Mutations in a minibinder against a DUF7480 domain-containing protein

The target was a DUF7480 domain-containing protein from Enterobacterales, or possibly one domain of it.

Target sequence: MQFDETAVVMQQSESVCFNVNDSQDYQPADMGINPRGIPSKEKKFDFSPDLKVSDGKLCIPPSYYHFPDNGQFIVEYVLKSNKNEDITRSVVVILGIKNGHIFNLTPTEKEISLPYCRYAEESASGHYITGACQQ

The site spanned several strands, their neighboring loops and a short helix. The binder was a 78-residue helical minibinder.

Starting sequence: NEFLDLLRRVAKSKGLSQREIHGNFRRVRFHLAKQVQQSDDEEIERLHDLFEEGMAEHDNEKLFAIVDEVIAHLEALQ

Predicted starting complex, target first:
């Protein structure tokens, strides 16, 4: 069973920031910023991101990644516990940009797995289907 | 080898919660994608494709087995 978190995107000065609930003791271990919809084999990831969670936010300065004025992006990162690096949180954010204004988009069930958002689809034996939902 | 170290840690992490295990599997998936991009290793591409399938199926037993296979493959290349 898969459990991803998502985050609210906001602009702060020239940076793009994501909220981090319960942020104490967690810092990013991996970061991937890619155009939405590209195959997993073509995605690029930074496995030593020079980024920091501070004041409940993970902020991406333009020196790290410059978002264009228009487009849709998938931002995927793993937060790692300071106490035990095997303890991780997986975060997926889909964001849109229209004329430089950044906003959240709803991830598809292929893009994010959320706990408690699964519901049975009618079948001969009953099955889960996945769906995005808010908590 | 940074990836091999990650794989060994993930292989030993079966006792973690499902959320934590999932985060570890996403890290493995990211590194597998990098390996596919950096090499013409057909076995790594096969293992990547199986790992993607296991992630979509939510099959942790399969995913841990694939982690063991990747470890064995990378160690054999030395």
């Amino acid at each position: 069973m898969q459990f991803d978190e998502t985050a609210v995107v906001m602009q702060q000065s020239e940076s793009v920031c994501f909220n981090v609930n319960d942020s104490q003791d967690y810092q990013p271990a991996d970061m991937g910023i890619n155009p939405r919809g590209i195959p997993s084999k073509e995605k690029k990831f930074d496995f030593s991101p020079d980024l920091k969670v501070s004041d409940g936010k993970l902020c991406i300065p333009p020196s790290y990644y410059h978002f264009p004025d228009n487009g849709q992006f998938i931002v995927e990162y793993v937060l790692k516990s300071n106490k035990n690096e095997d303890i991780t949180r997986s975060v997926v954010v889909i964001l849109g940009i229209k004329n430089g204004h950044i906003f959240n988009l709803t991830p598809t069930e292929k893009e994010i797995s959320l706990p408690y958002c699964r519901y049975a689809e009618e079948s001969a034996s009953g099955h889960y289907i996945t769906g995005a939902c808010q908590q | 080898n940074e990836f091999l170290d990650l794989l060994r840690r993930v292989a030993k992490s079966k006792g973690l919660s499902q959320r934590e295990i999932h985060g570890n599997f996403r890290r493995v998936r990211f590194h597998l994608a990098k390996q596919v991009q950096q090499s013409d290793d057909e076995e790594i591409e096969r293992l990547h494709d199986l790992f993607e399938e296991g992630m979509a199926e939510h099959d942790n037993e399969k995913l841990f087995a694939i982690v063991d296979e990747v470890i064995a493959h990378l160690e054999a290349l030395q």

At the start, binder helix 2 lay across the target's Phe45, Phe47 and Val78 and the acidic Asp4, Asp30 and Glu76. Helix 1 reached target Glu85 and Asp86, while helix 3 met target Ser40 and Lys41. All structures and binding outcomes here were computed, not measured.

Trial 1 compared p.His58Glu with the working design, initially the starting sequence. Predicted binding was judged far worse. His58, in a binder loop, had rested against target Arg118, and the variant could not be placed reliably. Glutamate might have been expected to pair with arginine, so charge alone did not explain the loss.

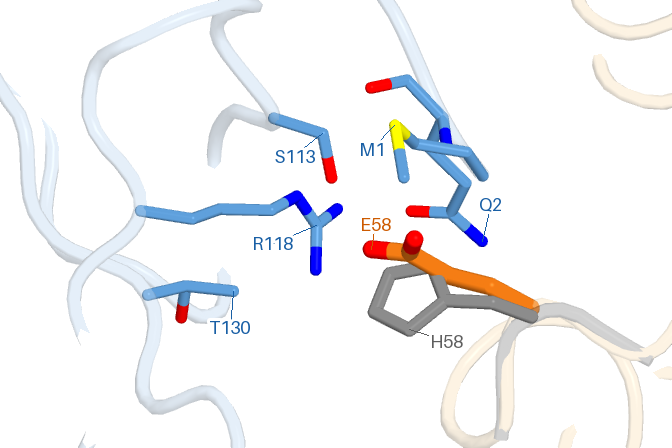
Binder p.His58Glu overlaid on the earlier pose near target Gln2 and Arg118, with the old side chain gray, the new one orange and target residues blue. Throughout, dashed lines are the polar contacts of just the one model drawn; the text follows the consensus of the predictions, so the two can differ.

In trial 2, p.Gly23Asn had essentially no effect on predicted binding. Gly23, on binder helix 2, had only grazed target Val78, Thr88 and Ser90. Asparagine lay against Thr88 and hydrogen-bonded to its side chain and backbone, but binder Phe30 lost its packing with target Asp30, which may have offset the gain. The mutation was not kept.

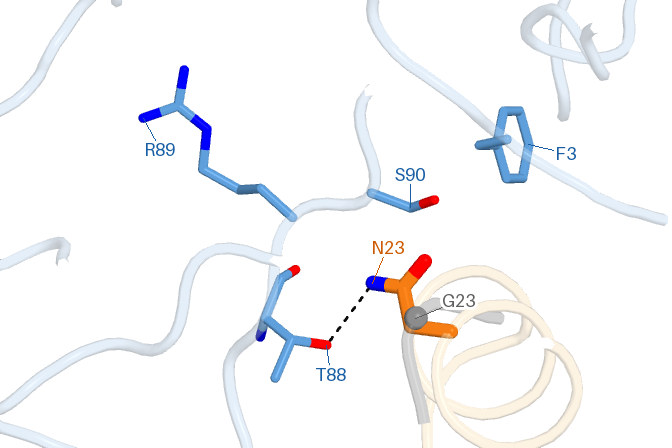
Binder p.Gly23Asn near target Thr88, Arg89 and Ser90.

Against the working design, p.Gln37Trp in trial 3 ranked lower for predicted binding. Gln37, on binder helix 2, had hydrogen-bonded to the backbone of target Lys41 and Lys43 and packed against Lys41 and Glu42. The variant had no dependable pose, but a bulky indole probably could not reproduce the amide's hydrogen bonds.

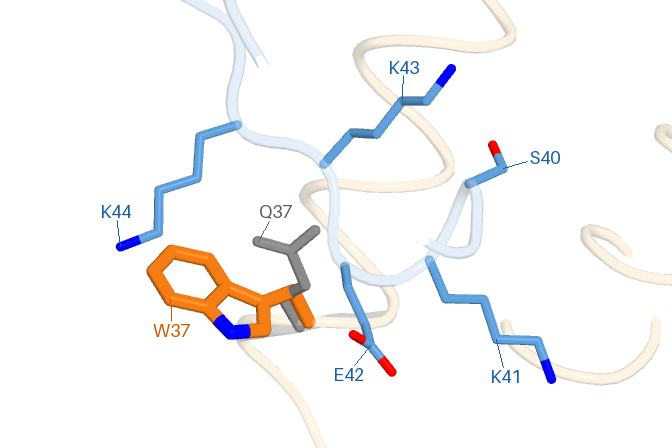
Binder p.Gln37Trp overlaid on the earlier pose near target Lys41, Glu42 and Lys43.

With p.His58Asp, in trial 4, the complex was predicted to be looser than with the working design. Its geometry was uncertain. Like glutamate, the shorter acid apparently could not substitute for the binder histidine's packing against target Arg118.

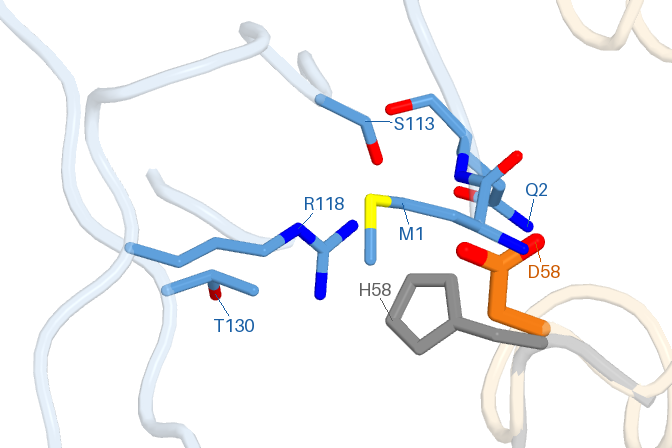
Binder p.His58Asp overlaid on the earlier pose near target Ser113 and Arg118.

Trial 5 evaluated p.Gln37His, and modelled binding was judged worse. No reliable arrangement emerged. Histidine can form hydrogen bonds, so the loss suggested that the target backbone at Lys41 and Lys43 called for glutamine's reach and flexibility as well as its polarity.

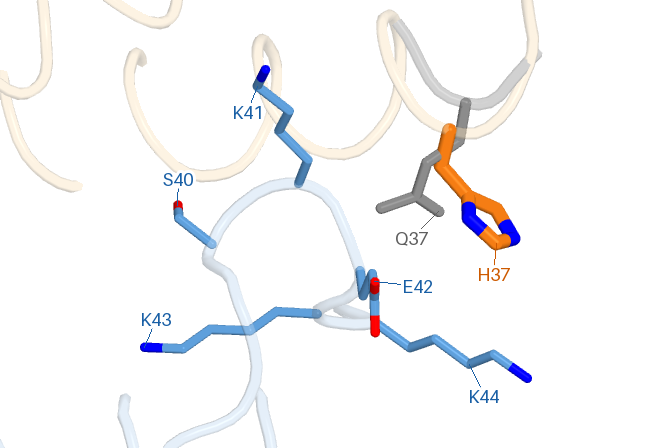
Binder p.Gln37His near target Lys41, Glu42 and Lys43.

In trial 6, p.His58Thr was computed to be unfavorable, and the binder's placement was again unclear. Threonine is neutral, so added negative charge could not account for every loss at this position. The common factor was removal of the imidazole ring, which may have suited the flat guanidinium of target Arg118 or supported the binder loop.

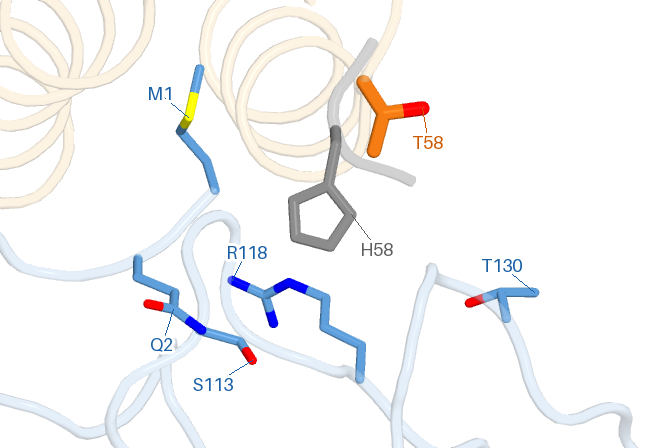
Binder p.His58Thr near target Gln2, Ser113 and Arg118.

The p.Arg9Tyr variant of trial 7 ranked about level with the working design for predicted binding. Arg9, on binder helix 1, had lain against target Glu85 and formed salt bridges with Glu85 and Asp86. Tyrosine instead hydrogen-bonded to Asp86, suggesting that this acidic loop could accept a neutral donor. Arginine was retained.

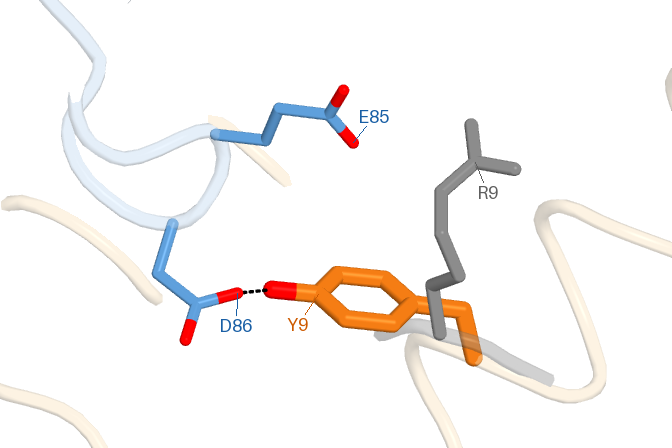
Binder p.Arg9Tyr near target Glu85 and Asp86.

The complex bearing p.Phe30Trp, in trial 8, was predicted to be about as tight as before. Phe30, on binder helix 2, had nestled against target Asp30, Phe45, Phe47 and Glu76. Tryptophan kept these partners and added Tyr77 and Val78. Elsewhere, binder His58 and Asn60 gained hydrogen bonds to target Gln2, while binder Gln18 and Arg29 drew away from target Phe3 and Lys43, respectively. The patch seemed to accommodate a larger ring without rewarding it, and phenylalanine stayed.

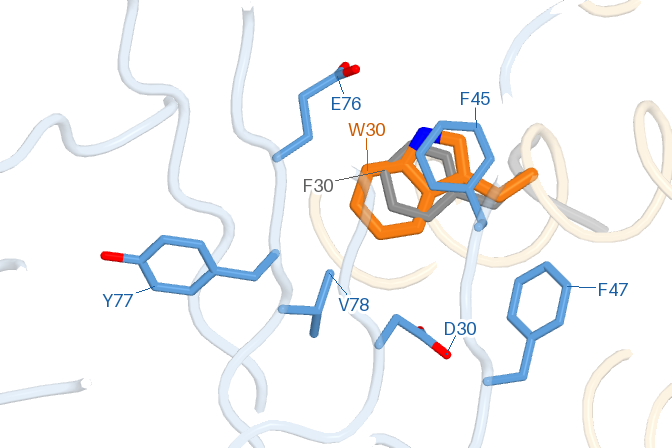
Binder p.Phe30Trp near target Phe45, Phe47, Tyr77 and Val78.

Trial 9 compared p.Leu16Lys with the working design, and predicted binding was judged worse. Leu16, in a binder loop, had lightly brushed target Asp86. Lysine might have paired with that acid, but no trustworthy pose resulted. So faint a contact explained little, and leucine may instead have helped the binder hold its shape.

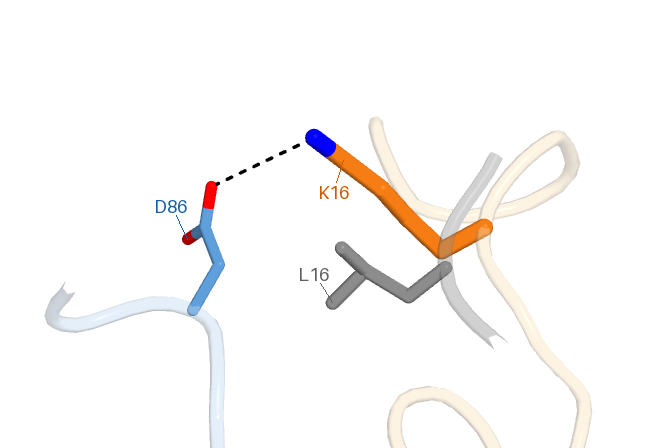
Binder p.Leu16Lys near target Asp86.

In trial 10, p.His48Glu was strongly unfavorable for predicted binding. His48, on binder helix 3, had packed against target Lys41, and the variant's position was unresolved. Binder Glu45 and Asp49 already formed salt bridges with that lysine, so another acid may have crowded negative charge together while removing a useful ring.

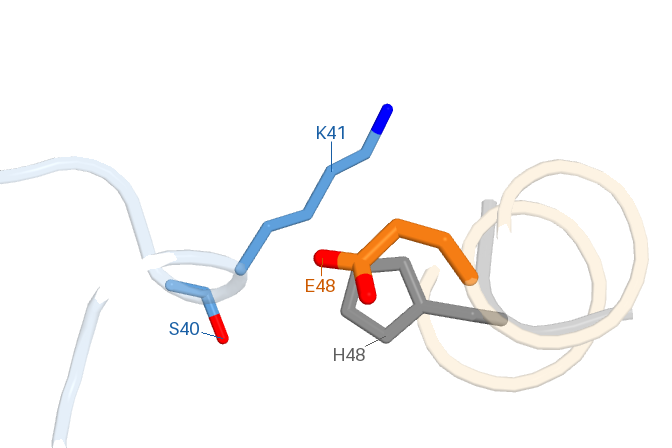
Binder p.His48Glu overlaid on the earlier pose near target Ser40 and Lys41.

Set against the working design, p.Glu2Val in trial 11 ranked far lower for computed binding. Glu2, at the start of binder helix 1, had no persistent target contact, and the variant gave no reliable pose. The contacts did not explain this result.

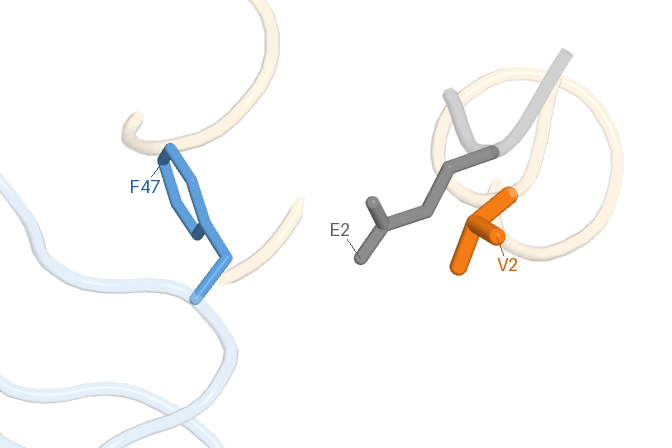
Binder p.Glu2Val overlaid on the earlier pose, with target Phe47.

With p.Arg26Lys, in trial 12, the complex was predicted to be far tighter. Arg26, on binder helix 2, had formed salt bridges with target Asp4 and Glu76 and a hydrogen bond to Ser90. Lysine kept the links to Asp4 and Ser90 but gave up Glu76. Its compact ammonium group may have fitted better than the broad guanidinium, although the contacts did not explain so large a gain. This variant became the working design.

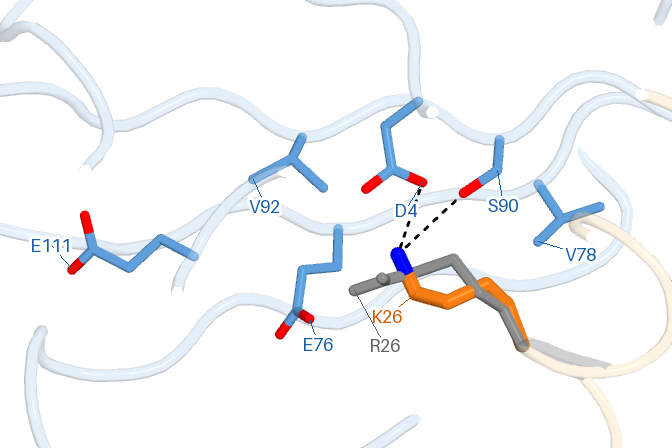
Binder p.Arg26Lys near target Asp4, Glu76 and Ser90.

Trial 13 added p.Arg29Leu, and predicted binding was judged better. Arg29, on binder helix 2, had only skimmed target Ser40 and Glu76, and leucine skimmed Ser40 alone. Binder Asn24 gained a hydrogen bond to the backbone of target Asp86, and binder His48 gained one to target Ser40. Binder Arg19 moved clear of the like-charged target Arg89, while binder Glu20 and Phe30 lost packing with target Ile87 and Glu76, respectively. Removing a long, unpaired cation may have let the helices settle differently. The mutation was carried forward.

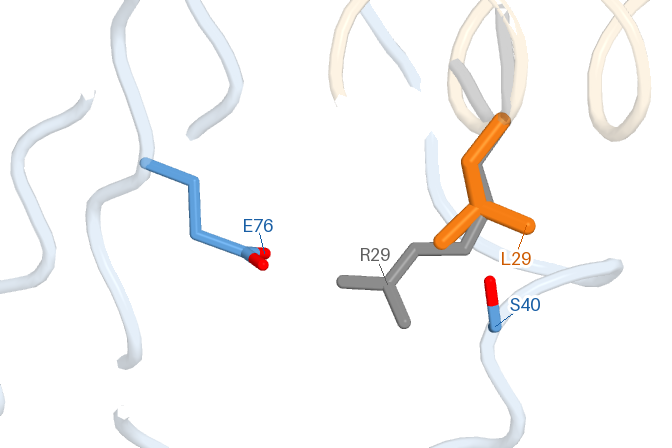
Binder p.Arg29Leu near target Ser40 and Glu76.

In trial 14, p.Phe30Asp was predicted to be highly unfavorable. Binder Phe30 had been seated against target Asp30, Phe45 and Phe47, and the variant could not be positioned with confidence. Aspartate presumably sacrificed the aromatic packing that tryptophan had preserved, and brought negative charge toward target Asp30.

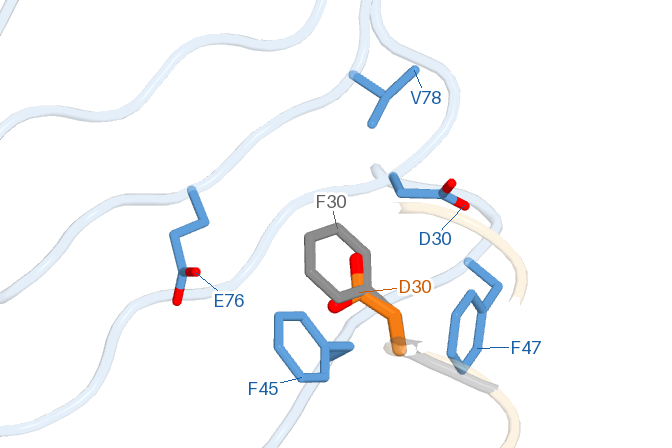
Binder p.Phe30Asp overlaid on the earlier pose near target Asp30, Phe45 and Phe47.

The p.Gln18Thr variant of trial 15 ranked about equally with the working design for modelled binding. Both side chains, early in binder helix 2, leaned on target Phe3, so that contact seemed not to require glutamine. Binder Asn24 lost its hydrogen bond to the backbone of target Asp86. The mutation was set aside.

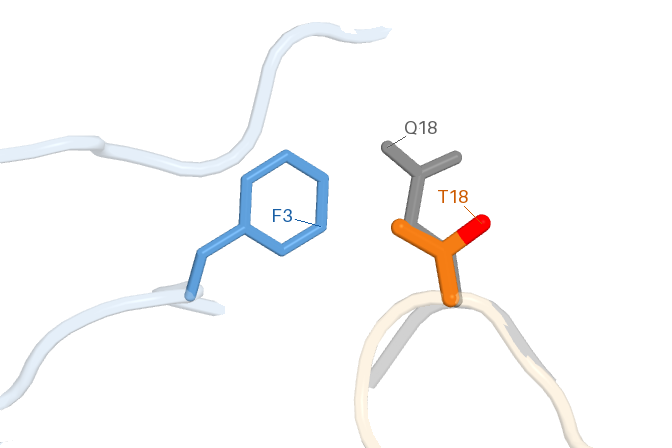
Binder p.Gln18Thr near target Phe3.

The complex bearing p.Arg19Tyr, in trial 16, was expected to be about as tight as that of the working design. Arg19, on binder helix 2, had packed against target Met1, whereas tyrosine met target Phe3. Trading partners on the target's N-terminal segment appeared to be an even exchange, and arginine stayed.

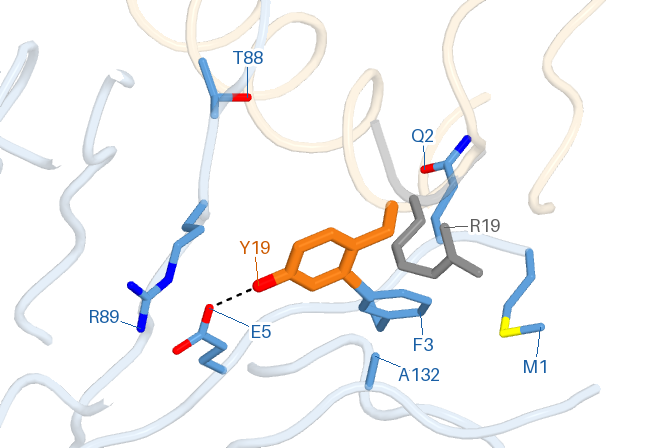
Binder p.Arg19Tyr near target Met1, Phe3, Glu5 and Arg89.

Trial 17 evaluated p.Asp68Asn, and predicted binding was judged equivalent. Neither residue, on binder helix 4, made lasting contact with the target, consistent with a position away from the interface. Binder His22 gained a hydrogen bond to the backbone of target Phe3 without evident benefit. The mutation was not kept.

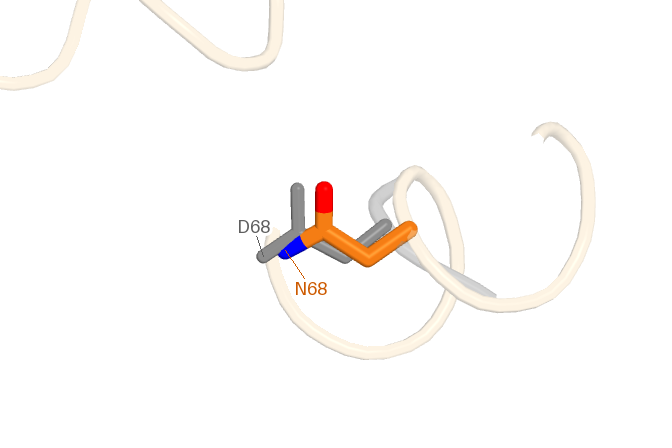
Binder p.Asp68Asn, with no target residue close enough to draw.

In trial 18, p.Gly23Leu was strongly unfavorable for computed binding. Binder Gly23 had sat just within reach of target Val78, Thr88 and Ser90, and leucine made only glancing contact with target Phe3 and Ser90. Binder Asn24 lost its hydrogen bond to the backbone of target Asp86, and binder Arg27 its packing with target Asp30. Since the similarly sized asparagine had been tolerated earlier, the likely problem was nonpolar bulk that could not hydrogen-bond to this polar strand.

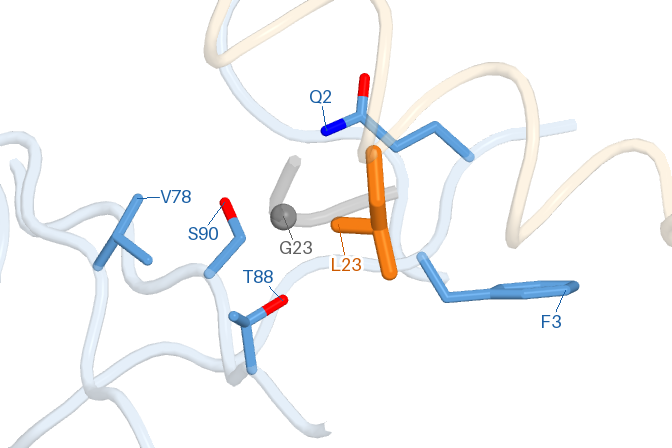
Binder p.Gly23Leu near target Phe3, Val78, Thr88 and Ser90.

Compared with the working design, p.Glu20Ser in trial 19 ranked higher for predicted binding. Glu20, on binder helix 2, had scarcely reached target Asp86 and Thr88. Serine hydrogen-bonded to Thr88 through its own backbone and also bonded to that residue's backbone. Binder Arg19 gained a salt bridge with target Glu5 and packed against target Arg89 despite their like charges. A small, neutral residue probably allowed a closer approach than an acid near Asp86. The mutation was kept.

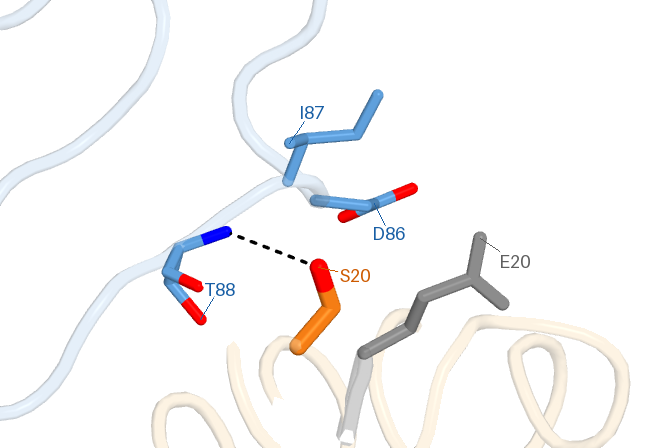
Binder p.Glu20Ser near target Asp86, Ile87 and Thr88.

The best design overall combined p.Glu20Ser, p.Arg26Lys and p.Arg29Leu. Its predicted binding was far better than that of the start, and its interface was modelled with confidence.

Final sequence: NEFLDLLRRVAKSKGLSQRSIHGNFKRVLFHLAKQVQQSDDEEIERLHDLFEEGMAEHDNEKLFAIVDEVIAHLEALQ

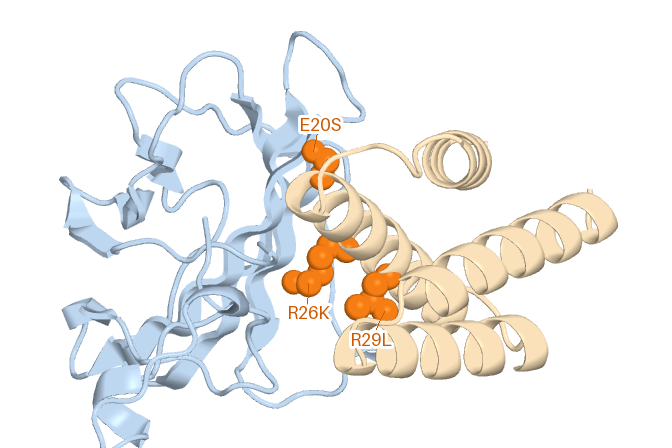
The whole final complex, with the target pale blue, the binder pale orange and the side chains that differ from the start as orange spheres.

The predictions favored an interface carried by binder helix 2. They called for an aromatic ring at position 30 against target Phe45 and Phe47, and glutamine at 37 for the backbone of target Lys41 and Lys43. They preferred lysine to arginine at 26, facing target Asp4 and Ser90, leucine to arginine at 29, and serine to glutamate at 20, beside target Thr88. On helix 3 they favored keeping His48, which met target Lys41 alongside binder Glu45 and Asp49, although those acids were never varied. Binder positions 9, 18, 19 and 68 each tolerated the replacement tried, and position 23 accepted glycine or asparagine.

The predictions argued against an acid at binder position 30 or 48, a ring at 37, leucine at 23 and lysine at 16. They also favored leaving binder Glu2 and His58 alone, even though neither was among the final interface contacts.